How does a binder grip a helical surface where charged side chains sit among greasy ones? Covering nonpolar groups is usually favorable, but covering a charge costs it its water. The target here is a bacterial DUF1904 domain-containing protein, and the binder is a nanobody. Nothing has been measured: all structures and outcomes are computed predictions.

Target: MPQIKVRGVEIDTICKLSGPLINELAELTGSSQDDFTLELLNSAFIANGGVVPGYPFVEVAWFDRGQEAQDHAAKIITRLIHEAGYPSVDIMFTILDKSRYYENGEHY

Starting nanobody: QVQLVESGGGLVQAEGSLRLSCLVSGDVDDWYSAGWYRQAPGKQREFVARIMYDGTTSYADSVRGRFTISKDNSKKTLYLQMGSLQPEDTAVYYCRLLADGPYWGQGTQVTVSS

Predicted structure:
């Protein structure tokens, strides 16, 4: 059920990245690749009243796996984004509460 | 620069045992997964076993109970102890390390005769 949302990356690039990204994250977490959701969010970045260039910004929402796993995940994402030609990336993790996450009416 | 060198393959009779070794050379920071894969002629490479940075192990169903993965950090060596070998275990066995990227060894042949 890890949820990955990406802004500031071109669609063709994230499509090419999706295989290696999900494969390495699934291995890291001991999860099935089918447990992951990867979305590209179309967004406009705004500053000083105008549209400005965006940058890669990645949100990962998941159940807490500890700091070491989180650090490894951040490094995997950063490496793949850098290899795709983006010199900068910011990553934010949101730790989900199992009792507040529902699938088909049942929480974890 | 990270390099992986496998050894310990060979010819063995059915029900026999082998121990594969994978020597990791170079600076290996931030590895999180180490494992063994195999490829039989005409087939796709398949997962065999892995050990994670936290010591957690996983095995393919076809080898569970017969194979044991382990590591010796002082020797920078990954091991695969293979027991109760069958002809269908015949393959080239590859060591893999995930760290600042994926690294693969060149493979070692295991041949199990009936």
């Amino acid at each position: 059920m890890p949820q990955i949302k990406v802004r500031g990356v071109e669609i063709d690039t994230i499509c090419k990245l999706s295989g290696p990204l999900i494969n390495e994250l699934a291995e890291l977490t001991g999860s099935s690749q089918d447990d992951f959701t990867l979305e590209l969010l179309n967004s406009a970045f705004i500053a000083n009243g105008g549209v400005v260039p965006g940058y890669p910004f990645v949100e990962v929402a998941w159940f807490d796996r500890g700091q070491e796993a989180q650090d490894h995940a951040a490094k995997i994402i950063t490496r793949l984004i850098h290899e795709a030609g983006y010199p900068s990336v910011d990553i934010m993790f949101t730790i989900l509460d199992k009792s507040r996450y529902y699938e088909n009416g049942e929480h974890y | 620069q990270v390099q992986l060198v496998e050894s310990g393959g060979g010819l063995v009779q059915a029900e026999g045992s082998l121990r594969l070794s994978c020597l990791v050379s170079g600076d290996v920071d931030d590895w999180y997964s180490a494992g063994w894969y195999r490829q039989a002629p005409g087939k796709q490479r398949e997962f065999v076993a892995r050990i994670m940075y936290d010591g957690t192990t996983s095995y393919a169903d076809s080898v569970r109970g017969r194979f044991t993965i382990s590591k010796d950090n002082s020797k920078k060596t990954l091991y695969l102890q293979m027991g109760s070998l069958q002809p269908e275990d015949t393959a080239v066995y590859y060591c893999r390390l995930l760290a600042d990227g994926p690294y693969w060894g060149q493979g070692t042949q295991v041949t199990v005769s009936s």

Numbering runs sequentially along each chain, not by an antibody scheme. Substitutions are always in the binder, and each variant is compared with the parent, the best design so far.

The starting design has no reliable placement on the target, so its CDR3 residues Arg96, Leu98 and Pro102 have no known partners. Does combining R96G, L98F and P102N improve binding, or is it a liability?

Result: It's a predicted liability. The variant also lacks a reliable placement, so no contacts explain the decline.

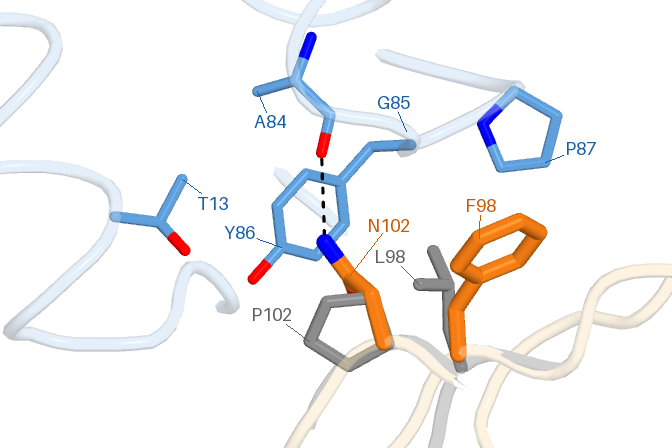
L98F and P102N near target Thr13 and Ala84 to Pro87, with the old binder laid onto the new pose; old side chains are gray, new ones orange and target residues blue. These views use one predicted model apiece and draw its polar contacts as dashes; the text counts only contacts that most of the models share.

Binder Asp30 (CDR1), Met52 (CDR2) and Gly101 (CDR3) likewise have no known partners. If the binder carried D30E, M52I and G101N, would its binding get stronger?

Result: Yes, predicted binding gets much stronger, and this variant becomes the parent. It adopts a well-defined pose, with Glu30 resting on target His72 and forming a salt bridge with Lys75. Ile52 grazes target Glu27 through Gly30, and Asn101 brushes Arg79 and Glu83. Glutamate's extra reach may help, but the three changes share the credit.

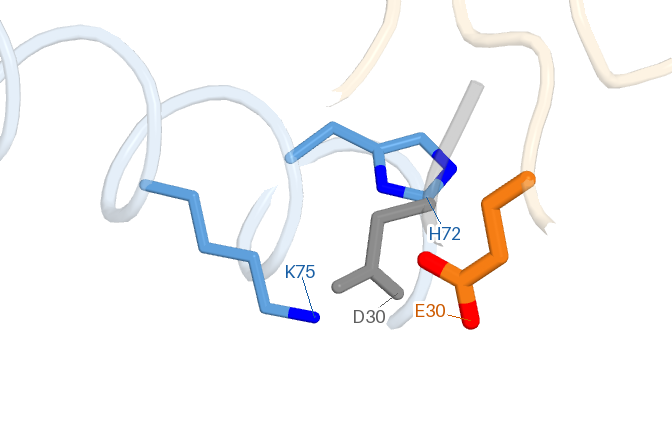
D30E with target His72 and Lys75.

Binder Ser33 (CDR1) lies against target Glu27 and hydrogen-bonds to its backbone. Near the lightly engaged Ile52, Tyr53 (CDR2) covers target Leu28, Glu68, Ala69 and His72. Would S33H, I52N and Y53H likely compromise the binder's hold?

Result: Yes, the predicted hold weakens sharply, and the pose becomes uncertain. Histidine may crowd serine's spot, or the more polar CDR2 may suit the surface poorly.

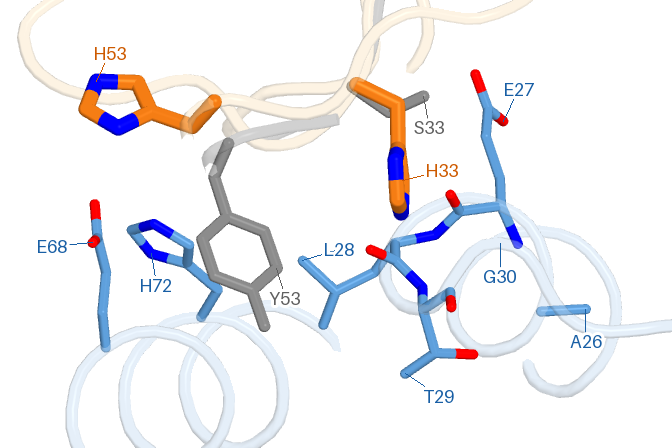
Y53H and S33H laid onto the parent's pose, near target Ala26 to Gly30, Glu68 and His72.

Does Y53F, which removes only the hydroxyl from the ring covering target Leu28, Glu68, Ala69 and His72, improve binding, or is it a liability?

Result: Neither; it's predicted to be about neutral, and the parent stays. Phe53 touches the same residues, suggesting that the ring does the work.

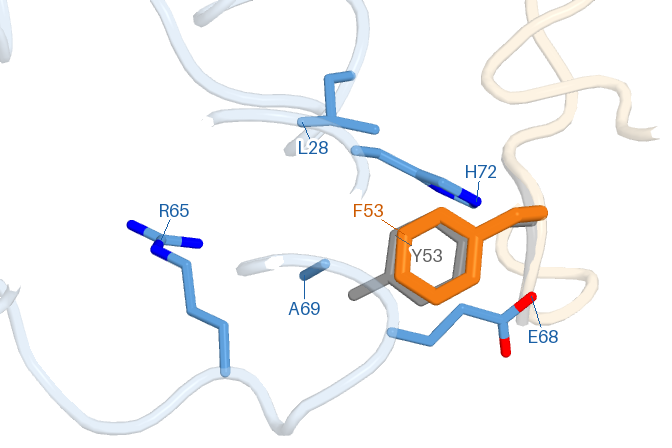
Y53F among target Leu28, Arg65, Glu68, Ala69 and His72.

Binder Glu30 pairs with target Lys75, Tyr53 covers the patch around Ala69, and Leu98 nestles against Glu24, Glu27 and Leu28. If the binder carried E30D, Y53W and L98I, would its binding get stronger?

Result: No, it is predicted to weaken greatly, and no dependable pose remains. A shorter acid, a larger ring or a shifted branch could each spoil the fit.

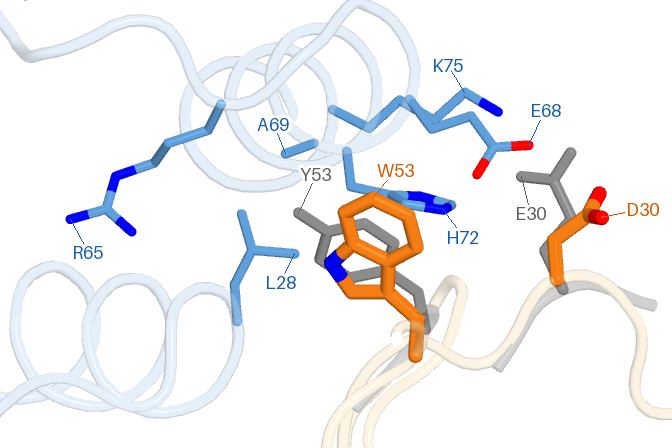
Y53W and E30D near target Leu28, Glu68, His72 and Lys75.

Binder Tyr32 (CDR1) sits on target Leu28, His72 and Ile76, Arg50 (CDR2) leans on Glu27, and Tyr53 shares Leu28 and His72. Would Y32L, R50T and Y53F likely compromise the hold?

Result: Yes, severely, according to the prediction. Leu32 and Phe53 keep the same partners, but Thr50 has no lasting contact. Binder Glu30 loses its bridge to target Lys75 and approaches the like-charged Glu68, while binder Leu98 loses target Glu27. Since Y53F alone is neutral, suspicion falls on the other two substitutions.

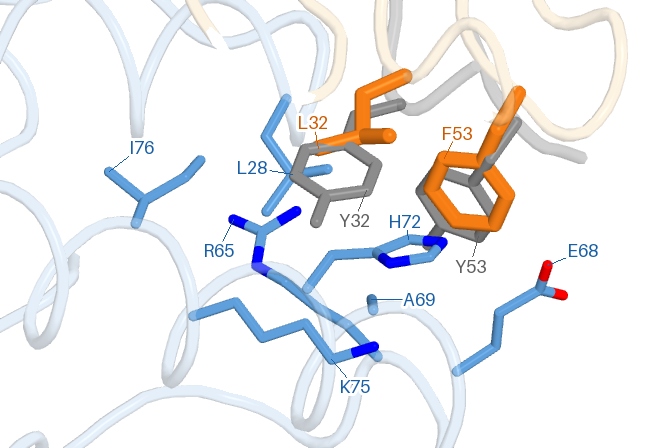
Y53F and Y32L near target Leu28, Glu68, His72 and Ile76.

Binder Glu30 meets target His72 and Lys75, while Ser33 and Arg50 both meet Glu27. Does combining E30P, S33I and R50L improve binding, or is it a liability?

Result: It's a major predicted liability, leaving the placement unresolved. All three replacements are nonpolar, so lost polar pairing is a plausible cause.

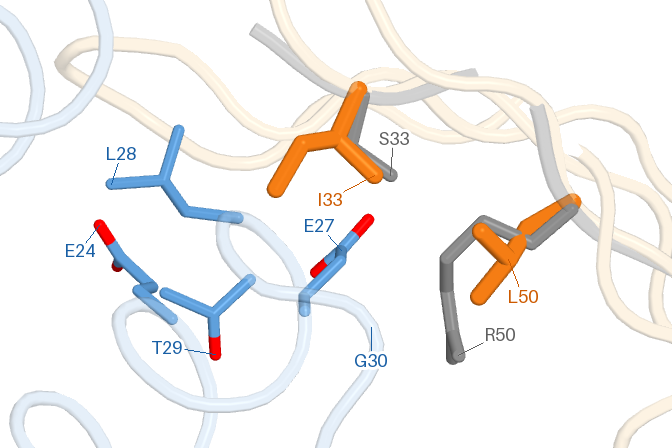
S33I and R50L laid onto the parent's pose, near target Glu24 and Glu27 to Gly30.

Binder Asn101 only brushes target Arg79 and Glu83. If the binder carried N101P, would its binding get stronger?

Result: No, modelled binding is far weaker, with no trustworthy pose. Such light contacts hardly explain this; proline may distort CDR3 by restricting its backbone.

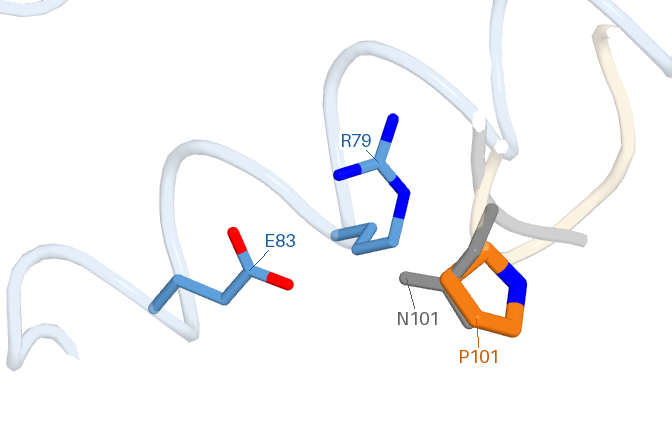
N101P near target Arg79 and Glu83.

Binder Ile52 skims target Glu27, Leu28, Thr29 and Gly30. Would I52L likely compromise the hold?

Result: Yes, the computed hold deteriorates badly, and the pose is no longer reliable. The faint contacts offer little explanation. The two residues are isomers, so isoleucine's branch near the backbone may help shape CDR2.

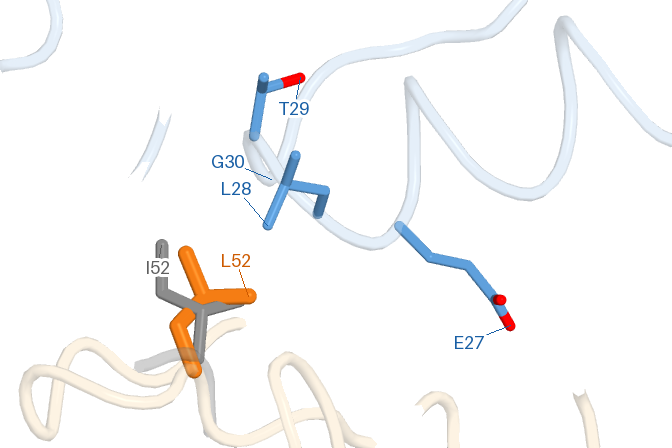
I52L beside target Glu27 to Gly30.

Binder Arg96 forms a salt bridge with target Glu27, Leu98 contacts Glu24, Glu27 and Leu28, and Asn101 skims Arg79 and Glu83. Does combining R96H, L98D and N101A improve binding, or is it a liability?

Result: It's a large liability in the prediction, which finds no clear placement. Removing a positive charge and adding a negative one beside two target glutamates probably contributes.

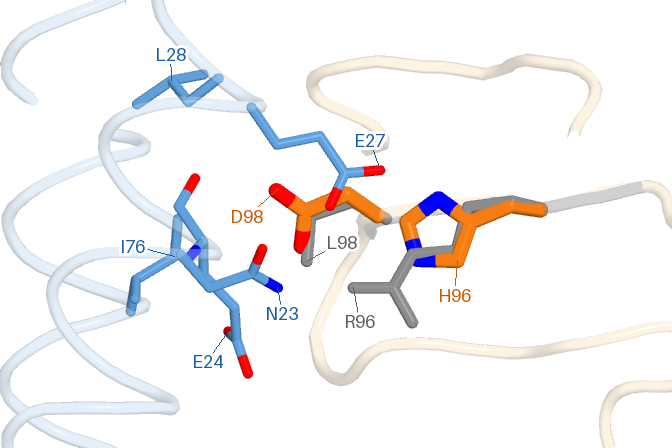
L98D and R96H laid onto the parent's pose, near target Glu24, Glu27 and Leu28.

Binder Glu30 pairs with target Lys75, Ser33 bonds to the Glu27 backbone, and Pro102 lightly meets Glu24 and Arg79. If the binder carried E30Q, S33K and P102Q, would its binding get stronger?

Result: No, it is expected to weaken drastically, and the pose is in doubt. Glutamine cannot form Glu30's salt bridge, and lysine may be too long for serine's place, though neither effect is isolated.

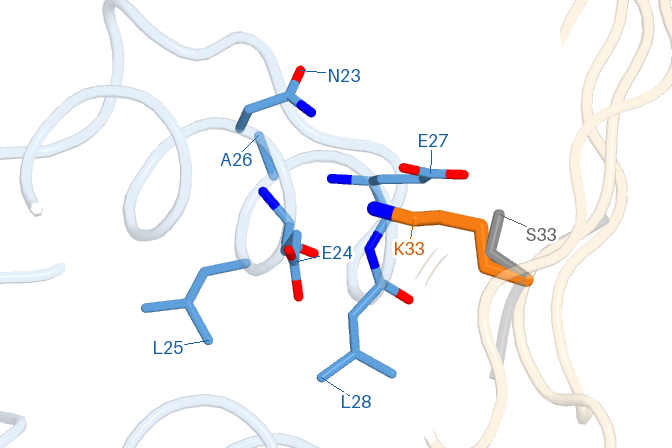
S33K laid onto the parent's pose, near target Asn23 to Leu28.

Binder Tyr32 rests on target Leu28, His72 and Ile76. Would Y32K likely compromise the hold?

Result: Yes, the predicted hold is plainly weaker. Lys32 reaches the same three residues, but a flexible, charged chain probably covers this largely nonpolar patch less well than a broad ring.

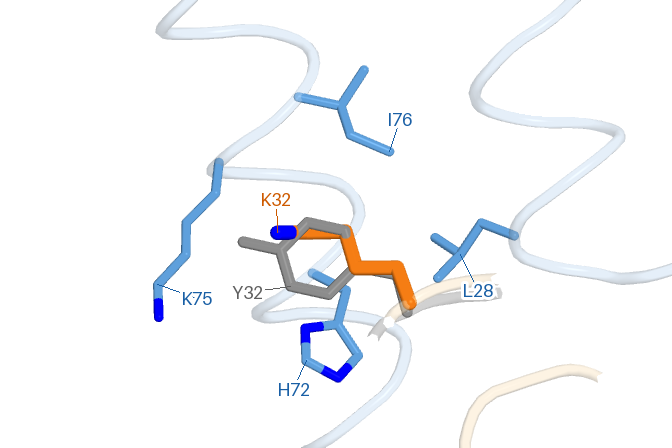
Y32K among target Leu28, His72, Lys75 and Ile76.

Binder Arg96 both lies against target Glu27 and pairs with its charge. Does R96T improve binding, or is it a liability?

Result: It's a serious predicted liability, with no settled pose. Threonine lacks both arginine's reach and its charge, and either could matter.

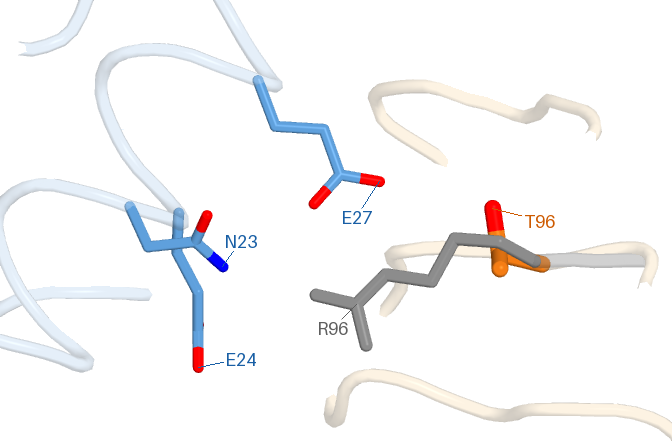
R96T laid onto the parent's pose, near target Asn23, Glu24 and Glu27.

If the binder carried R96Y, putting a large neutral ring in place of the arginine that pairs with target Glu27, would its binding get stronger?

Result: No, predicted binding again falls steeply, and the placement is uncertain. Bulk does not appear to compensate, which points to the salt bridge as the missing feature.

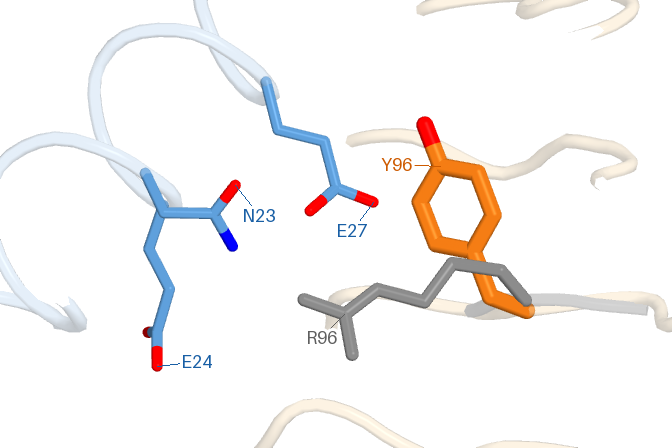
R96Y laid onto the parent's pose, near target Asn23, Glu24 and Glu27.

Binder Tyr32 and Tyr53 both contact target Leu28 and His72, while Pro102 grazes Glu24 and Arg79. Would Y32T, Y53W and P102Y likely compromise the hold?

Result: Yes, the modelled hold suffers heavily, and no convincing pose emerges. Threonine may cover too little and tryptophan may be too large, but their effects cannot be separated from that of P102Y.

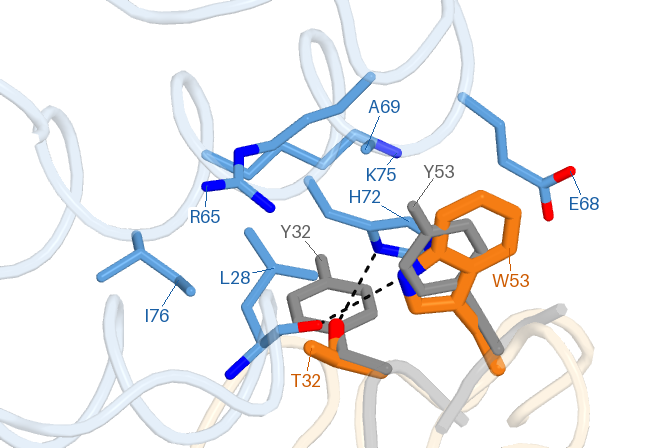
Y53W and Y32T near target Leu28, Ala69, His72 and Ile76.

Binder Ser58 (CDR2) makes no consistent contact with the target. Does S58N improve binding, or is it a liability?

Result: It improves predicted binding, and the substitution is kept. Asn58 just reaches target Gly30. The longer side chain may extend the interface's edge, though so faint a contact explains little.

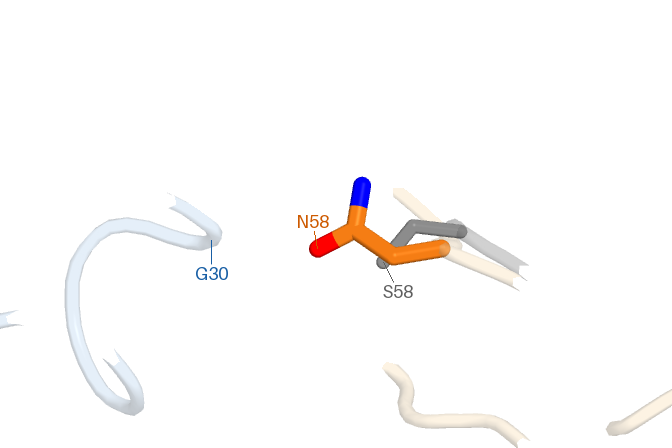
S58N near target Gly30.

This variant, carrying D30E, M52I, S58N and G101N, is the best overall, with a confidently modelled interface and far better predicted binding than the start.

Final nanobody: QVQLVESGGGLVQAEGSLRLSCLVSGDVDEWYSAGWYRQAPGKQREFVARIIYDGTTNYADSVRGRFTISKDNSKKTLYLQMGSLQPEDTAVYYCRLLADNPYWGQGTQVTVSS

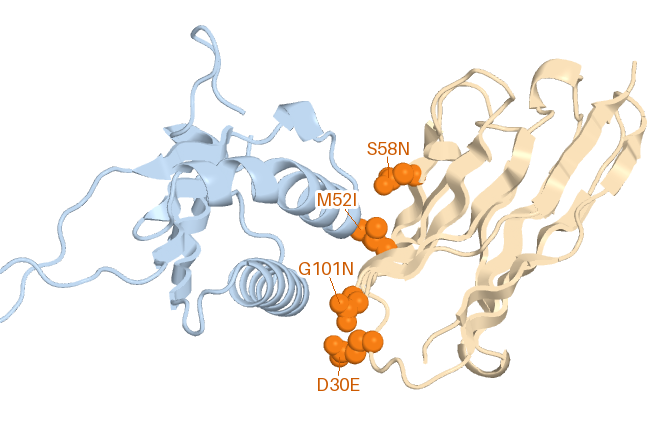
The whole final complex, with the target pale blue, the binder pale orange and side chains that differ from the start as orange spheres.

What does this target want? The predictions favor aromatic rings over target Leu28 and His72: tyrosine at binder position 32, reaching Ile76, and tyrosine or phenylalanine at 53. Around target Glu27, they favor Arg96 for the salt bridge, with small Ser33 and nonpolar Leu98 alongside, although those two are changed only in combinations. Binder Glu30 rests on target His72, but its bridge to Lys75 is not seen in the final model, where binder Asp100 makes a backbone hydrogen bond to target Arg79.

At the binder's margins, the predictions favor Ile52, Asn58 and Asn101, light as their contacts are. They argue against uncharged replacements for Arg96, lysine at 32, leucine at 52 and proline at 101, and, less certainly, against bulk at 33, tryptophan at 53 or removing Arg50.